The binder covers a surface of bacterial excinuclease ABC subunit C where a short helix displays tryptophans and a leucine, beside a glycine-containing loop flanked by basic residues. The binder itself is an 85-residue helical miniprotein.

Target sequence: MLNELEEQANALLQTLVELPFESCASITREFRSLPLAPGLYAVRHREHGLLYLGKAKKLRERFRGGHKACTWAWLDNYDHRDIAISFIPLMMADVLKLGDELEGILIHATKPPYNAQYPSRN

Starting binder: SSSSSSSALLFEAYVRAVKRDYREAMIAREEERRRRGDDDDAEEDRKMFRIGLELIEEEKKEFGVSEADARELRRDFLAYNRYLR

Here is the predicted structure of the unmutated complex.
Amino acid sequence: MLNELEEQANALLQTLVELPFESCASITREFRSLPLAPGLYAVRHREHGLLYLGKAKKLRERFRGGHKACTWAWLDNYDHRDIAISFIPLMMADVLKLGDELEGILIHATKPPYNAQYPSRN
Amino acid sequence: SSSSSSSALLFEAYVRAVKRDYREAMIAREEERRRRGDDDDAEEDRKMFRIGLELIEEEKKEFGVSEADARELRRDFLAYNRYLR
Repeated sequence: MLNELEEQANALLQTLVELPFESCASITREFRSLPLAPGLYAVRHREHGLLYLGKAKKLRERFRGGHKACTWAWLDNYDHRDIAISFIPLMMADVLKLGDELEGILIHATKPPYNAQYPSRN
Repeated sequence: SSSSSSSALLFEAYVRAVKRDYREAMIAREEERRRRGDDDDAEEDRKMFRIGLELIEEEKKEFGVSEADARELRRDFLAYNRYLR
């Protein structure tokens, strides 16, 4: 059971981190490159890699109000053009049913520097 | 020129002060939210965006930097959030 969730989480992680950086959604006005759909996402840096993992019911809306990972990138003096977002759309039922567990496994396994409020799942 | 170098040093100090204050506020608020079980990250991010704009203005007064310098930092801050009409 836990191994199956960990395998699923690892496959999702590979999808989130393996997308070439130039194919990820850039920080744009109104975040129009992100869908309104639910899903999992990663905030990534061109050179430093994975900064933050999360889930949202509406991916675009999660970022339009501001996002702490983007602000931490600003605080760390990263160029905003070196920040991008990869995502995996999911059905809303999947986000509600499995999202917390998958997100928790992913955050625990990778410990992204900007995910302070999700320090551990097990 | 030395005048240009002095202005650049003042601007850098201003930027560091704003970012230091923002970082401290973000960390303190995150610890408090964790204690009370508040997991509404989107609402907190909206509040922190407003706090960032306020800190830019407050530290402008403290450091005595120009309106142009404050506008530059504000533009930089906005580039990470894209809160444009």

Every structure here is modeled, so read each effect on binding as a prediction. Each mutant is built on, and compared with, the best design so far, called the incumbent. Replacements are always in the binder.

Q: What does I27V+D41L+D76L do?

A: It is predicted to be deleterious. In the binder's first helix, the shorter V27 loses contact with target W72. In the third, L76 cannot keep aspartate's hydrogen bond to target W74. Either loss could matter, while loop position 41 stays marginal.

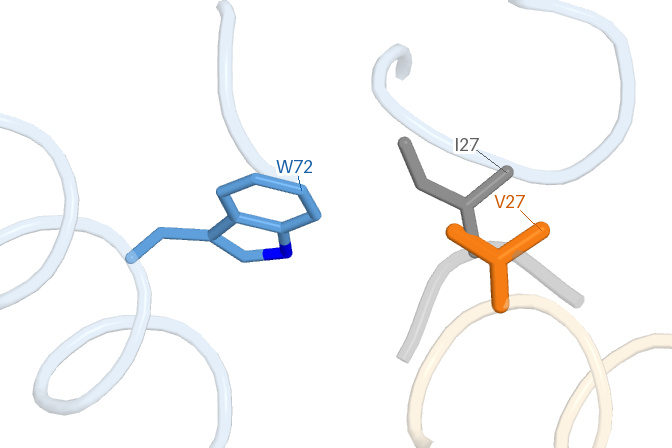
I27V beside target W72, with the old side chain gray, the new one orange and target residues blue. Each close-up shows one of several predicted models, with close polar atoms joined by dashes; the discussion ignores those that don't recur across predictions.

Q: How does A42E fare?

A: This is a better predicted binder and becomes the incumbent. Second-helix position 42 still rests against target R62, and binder D40 gains a salt bridge to target K68. An acid plausibly suits this basic patch, although E42 forms no salt bridge itself.

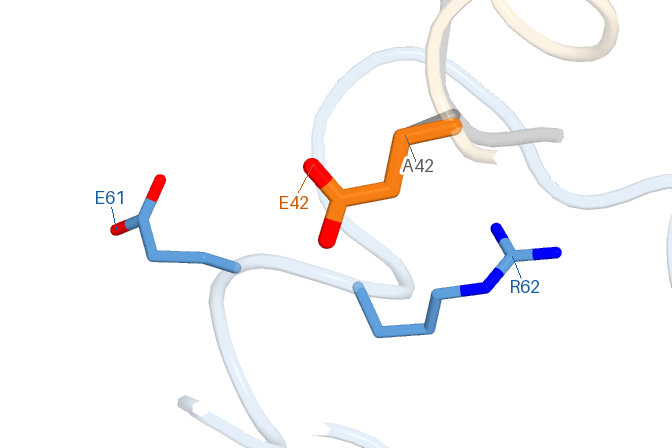
A42E with target E61 and R62.

Q: What about E42R+R46N+D76M?

A: The mutant is predicted to be strongly deleterious. R42 pairs with target E61, but binder D40 loses its hold on target Y52 and K68, and binder R33 approaches the like-charged target R62. N46 still touches target G65, whereas M76 gives up the hydrogen bond to target W74. The blame cannot be apportioned.

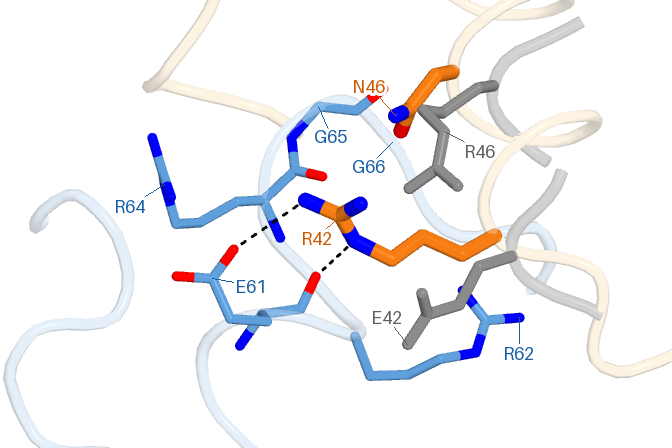
E42R+R46N with target E61, R62 and R64 to G66.

Q: What follows from K19Y+Y22W+L73Y?

A: A much poorer predicted binder results, in a shifted pose. In the first helix, Y19 lacks lysine's hydrogen bonds to target W74 and N77, and W22 leaves target T71, W74 and L75. Third-helix Y73 only grazes target W74. Together, these larger rings may crowd the site.

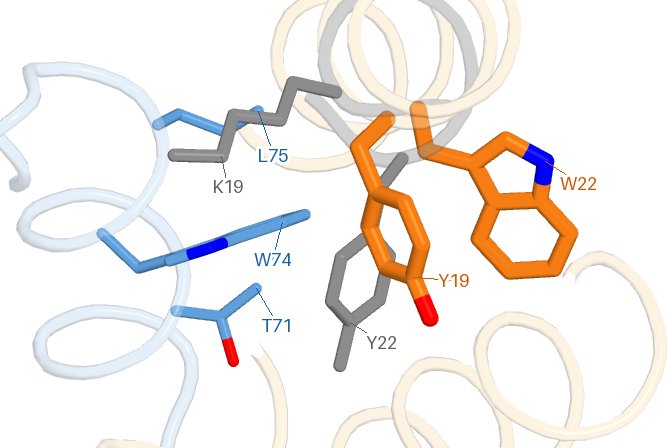
K19Y+Y22W with target T71, W74 and L75, the old binder overlaid on the new pose.

Q: How does E42D+D76S+Y80K compare?

A: It is predicted to be very deleterious, even though D42 forms a salt bridge with target R62. S76 loses the hydrogen bond to target W74. Third-helix K80 gives up tyrosine's packing on target C70 and A73 and its backbone hydrogen bonds. These losses may outweigh the new charge pair.

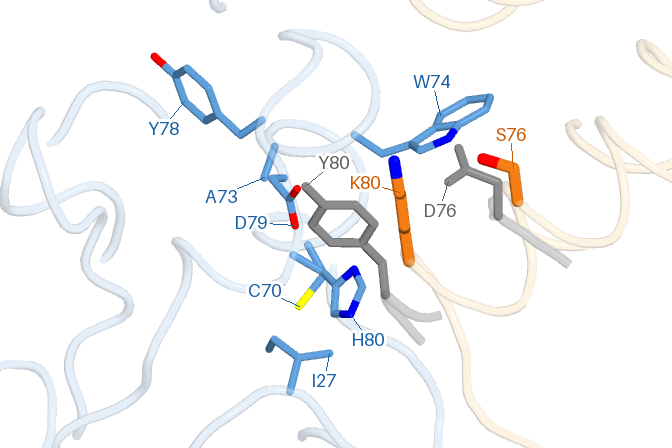
Y80K+D76S with target C70, A73, W74 and Y78 to H80.

Q: What is the effect of Y22L+I51A+N81Q?

A: The combination is predicted to be beneficial and is carried forward. L22 keeps tyrosine's contacts with target T71, W74 and L75, so a ring seems unnecessary there. Position 51 stays off the target and 81 remains peripheral. Binder M26 gains packing on target K68, and binder R46 a hydrogen bond to the backbone of target E61, but no single replacement can be credited.

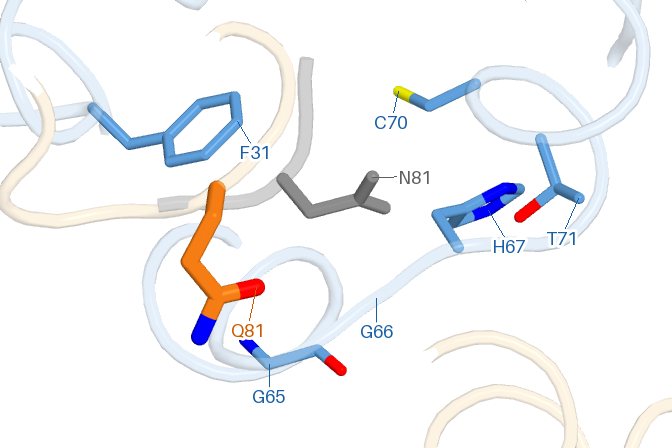
N81Q with target G65 to H67, C70 and T71.

Q: What does E54R+Y80H+R85D do?

A: It is predicted to be neutral, so the incumbent stays. H80 loses target I27 and C70 but keeps target A73, W74 and H80, with hydrogen bonds to the backbone. Binder Q81 gains hydrogen bonds to target H67 and T71, perhaps compensating. Positions 54 and 85 make no lasting contact.

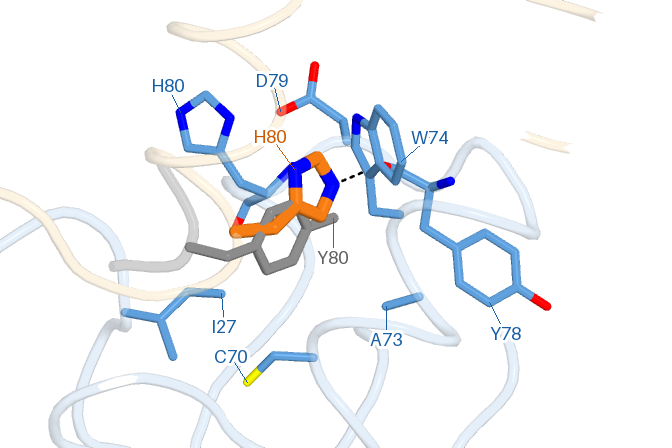
Y80H with target I27, C70, A73, W74 and Y78 to H80.

Q: How about R46A+F77A+L84I?

A: This is a far poorer predicted binder. Second-helix R46 had hydrogen-bonded to the backbone of target E61 and R64 while lying on target G65, and alanine hardly reaches that loop. A77 still meets target W74, though with a smaller side chain, and position 84 stays clear.

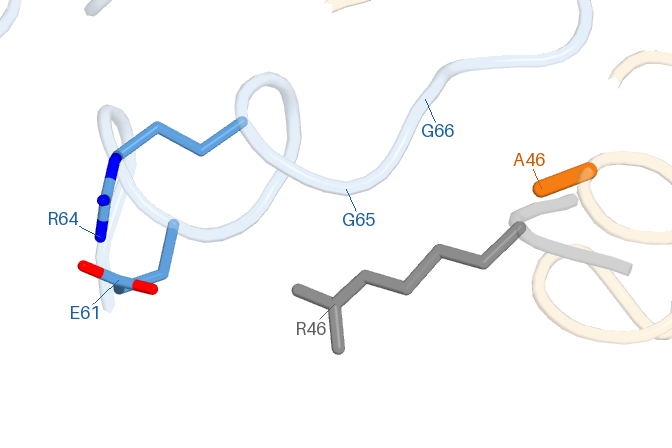
R46A with target E61 and R64 to G66.

Q: And R46L alone?

A: The replacement is predicted to be strongly deleterious. Leucine touches target G66 but its side chain cannot donate hydrogen bonds. The pose shifts, and binder L22 loses target T71 and W74. This isolated change suggests that arginine's long, polar side chain anchors the binder to the loop.

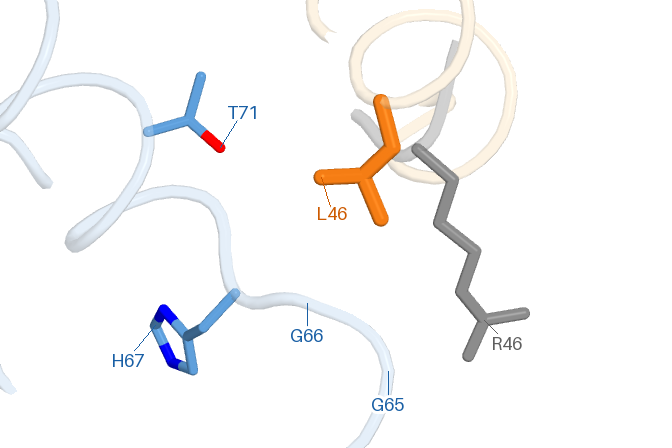
R46L with target G65 to H67 and T71, the old binder overlaid on the new pose.

Q: What happens with E30K+E31A+F49Y?

A: A much poorer predicted binder emerges, and the pose moves. Reversing the charge at first-helix position 30 removes a salt bridge to target K68 and may repel it. Second-helix Y49 loses phenylalanine's contact with target G65 and G66. E31 had only brushed target Y118, making it a less likely cause.

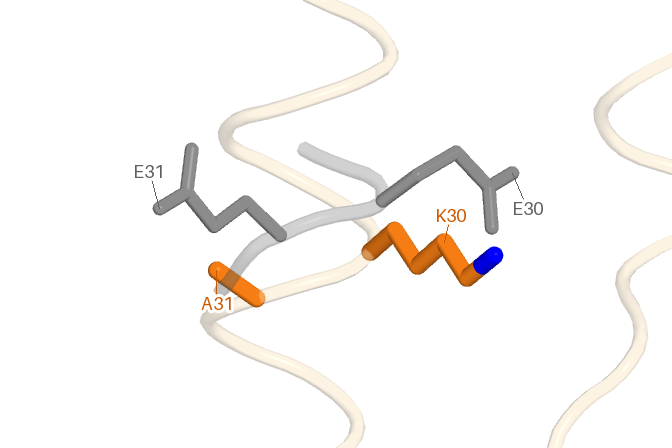
E30K+E31A, the old binder overlaid on the new pose, with no target residue near enough to draw.

Q: How does M26F+E30T+E42Q fare?

A: It is predicted to be deleterious. F26 retains methionine's contacts with target K68, T71 and W72, but T30 trades the salt bridge for contact with target Q117. Q42 hydrogen-bonds to the backbone of target E61 and R62, while binder R46 loses its bond to the former. Removing acids beside a basic patch is a plausible cost.

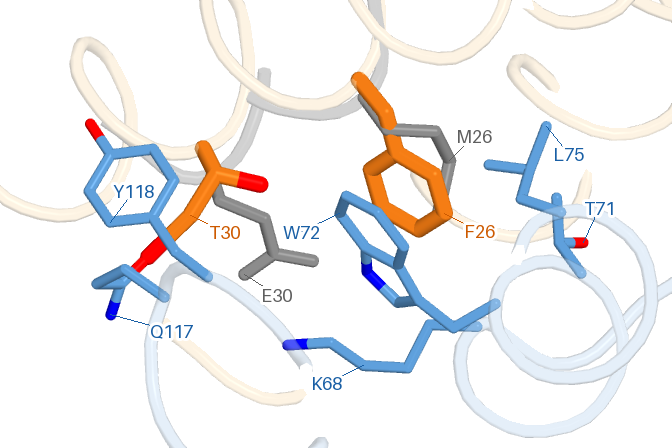
M26F+E30T with target K68, T71, W72, L75, Q117 and Y118.

Q: What comes of K19Y+E42G+R82N?

A: The result is a far poorer predicted binder. None of the new residues holds the target, so lysine's bonds to target W74 and N77 disappear, as does glutamate's contact with target R62. The pose shifts and binder L22 disengages. Glycine may also loosen the second helix, while R82 had little contact to lose.

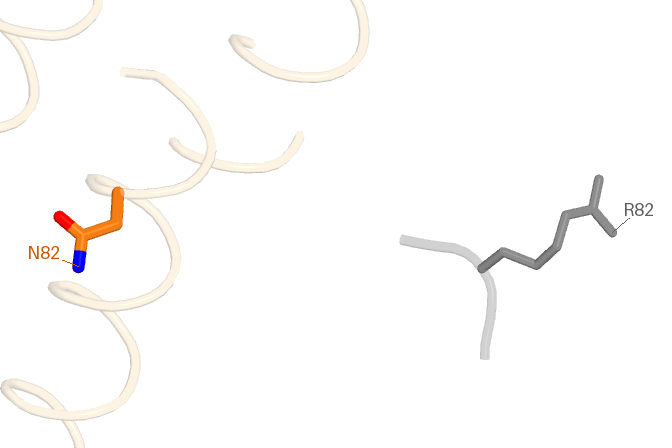
R82N, the old binder overlaid on the new pose, with no target residue near enough to draw.

Q: What about R34Q+F77S+Y80I?

A: This mutant is predicted to be very deleterious, with an altered pose. Q34 leaves target Y118. S77 and I80 both touch target W74, but isoleucine loses tyrosine's other contacts, including the bond to the backbone of target Y78. Removing both rings together may leave the tryptophan poorly covered.

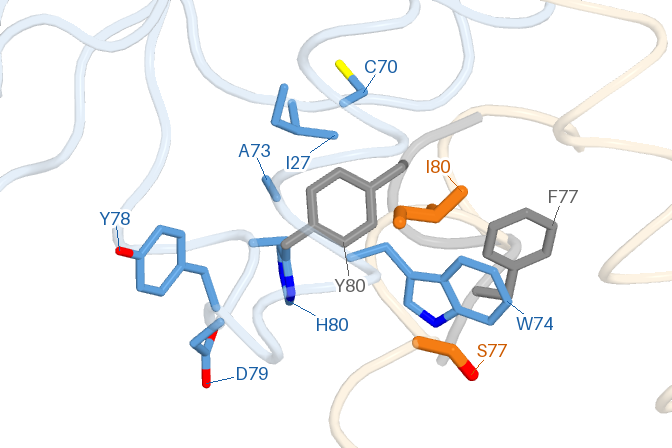
Y80I+F77S with target I27, C70, A73, W74 and Y78 to H80.

Q: How does R33Q+R34E+Y80S compare?

A: It is predicted to be neutral and is not kept. S80 touches only target W74, and E34 leaves target Y118. However, Q33 removes a positive charge near target K68, and binder E30 gains a hydrogen bond to target W72. These changes may balance out. A ring at 80 is apparently dispensable here, with F77 still present.

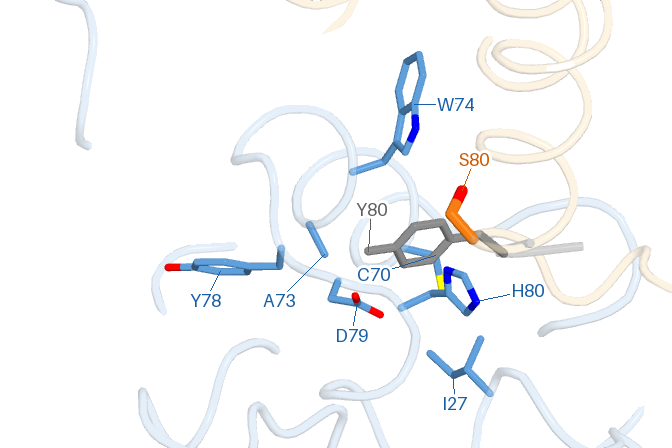
Y80S with target I27, C70, A73, W74 and Y78 to H80.

Q: What does F77Y+Y80H+R82G do?

A: It gives a better predicted binder, the new incumbent. Y77 keeps a ring on target W74, and H80 bonds to the backbone of target Y78 and H80. In the binder's tail, G82 makes backbone-to-backbone hydrogen bonds with target I27, R29 and E30, and L84 does so with target R29. Binder Q81 also bonds to target H67 and T71. Glycine's flexibility may let the tail settle, though its effect is not isolated.

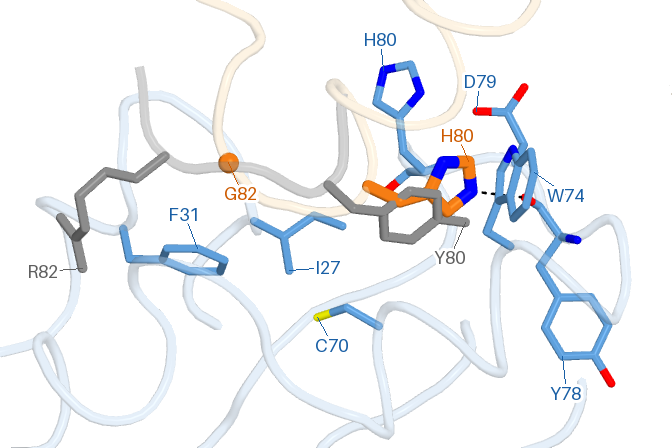
Y80H+R82G with target I27, F31, C70, W74 and Y78 to H80.

Q: What is the effect of D41E+Y83V+R85D?

A: The mutant is predicted to be neutral, leaving the incumbent in place. E41 reaches target Y52, R62 and K68, but binder D40 loses its bonds to target Y52 and K68, so one acid seems merely to take over from another. V83 and D85 have little or no target contact.

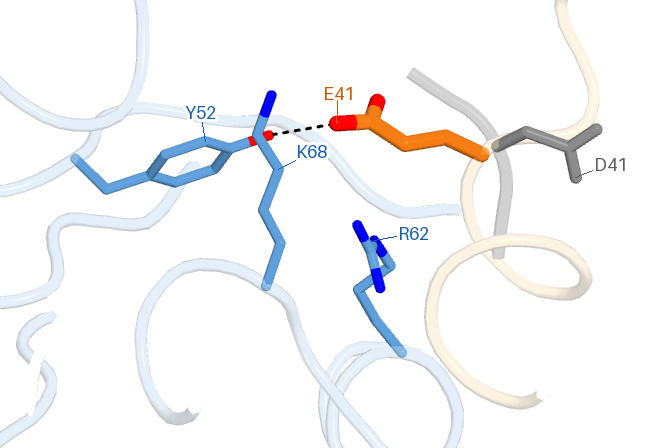
D41E with target Y52, R62 and K68.

The best design overall carries A42E+Y22L+I51A+N81Q+F77Y+Y80H+R82G. It is a far better predicted binder than the start, with a confidently modeled interface.

Final binder: SSSSSSSALLFEAYVRAVKRDLREAMIAREEERRRRGDDDDEEEDRKMFRAGLELIEEEKKEFGVSEADARELRRDYLAHQGYLR

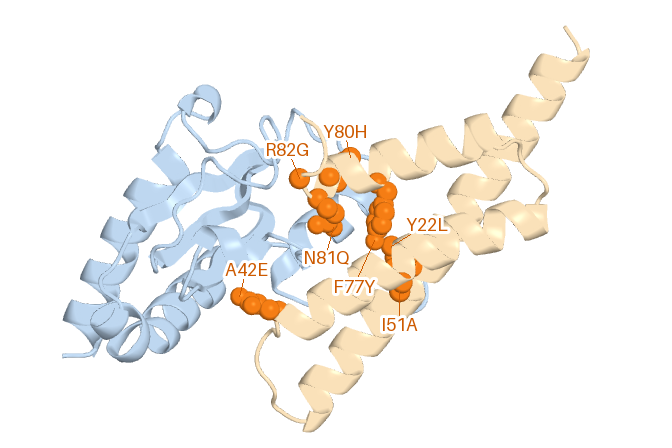
The final complex, with the target pale blue, the binder pale orange and side chains that differ from the start as orange spheres.

Against the target helix bearing T71, W72, W74 and L75, the predictions favor nonpolar side chains at binder positions 22, 26 and 27 and a ring at 77, with K19, R23 and D76 supplying polar bonds. For the basic patch at target R62 and K68, they favor acids at binder 30, 40, 42 and 45. The clearest single preference is binder R46, which reaches the backbone of the target's glycine-containing loop. Tyrosine or histidine suits binder 80, serine is tolerated in one combination, and glycine at 82 accompanies backbone pairing with the target.

The predictions argue against replacing binder R46. Less certainly, since these changes came in groups, they disfavor removing E30 or D76, placing tyrosine at 19 or tryptophan at 22, shrinking 77, and putting lysine or isoleucine at 80.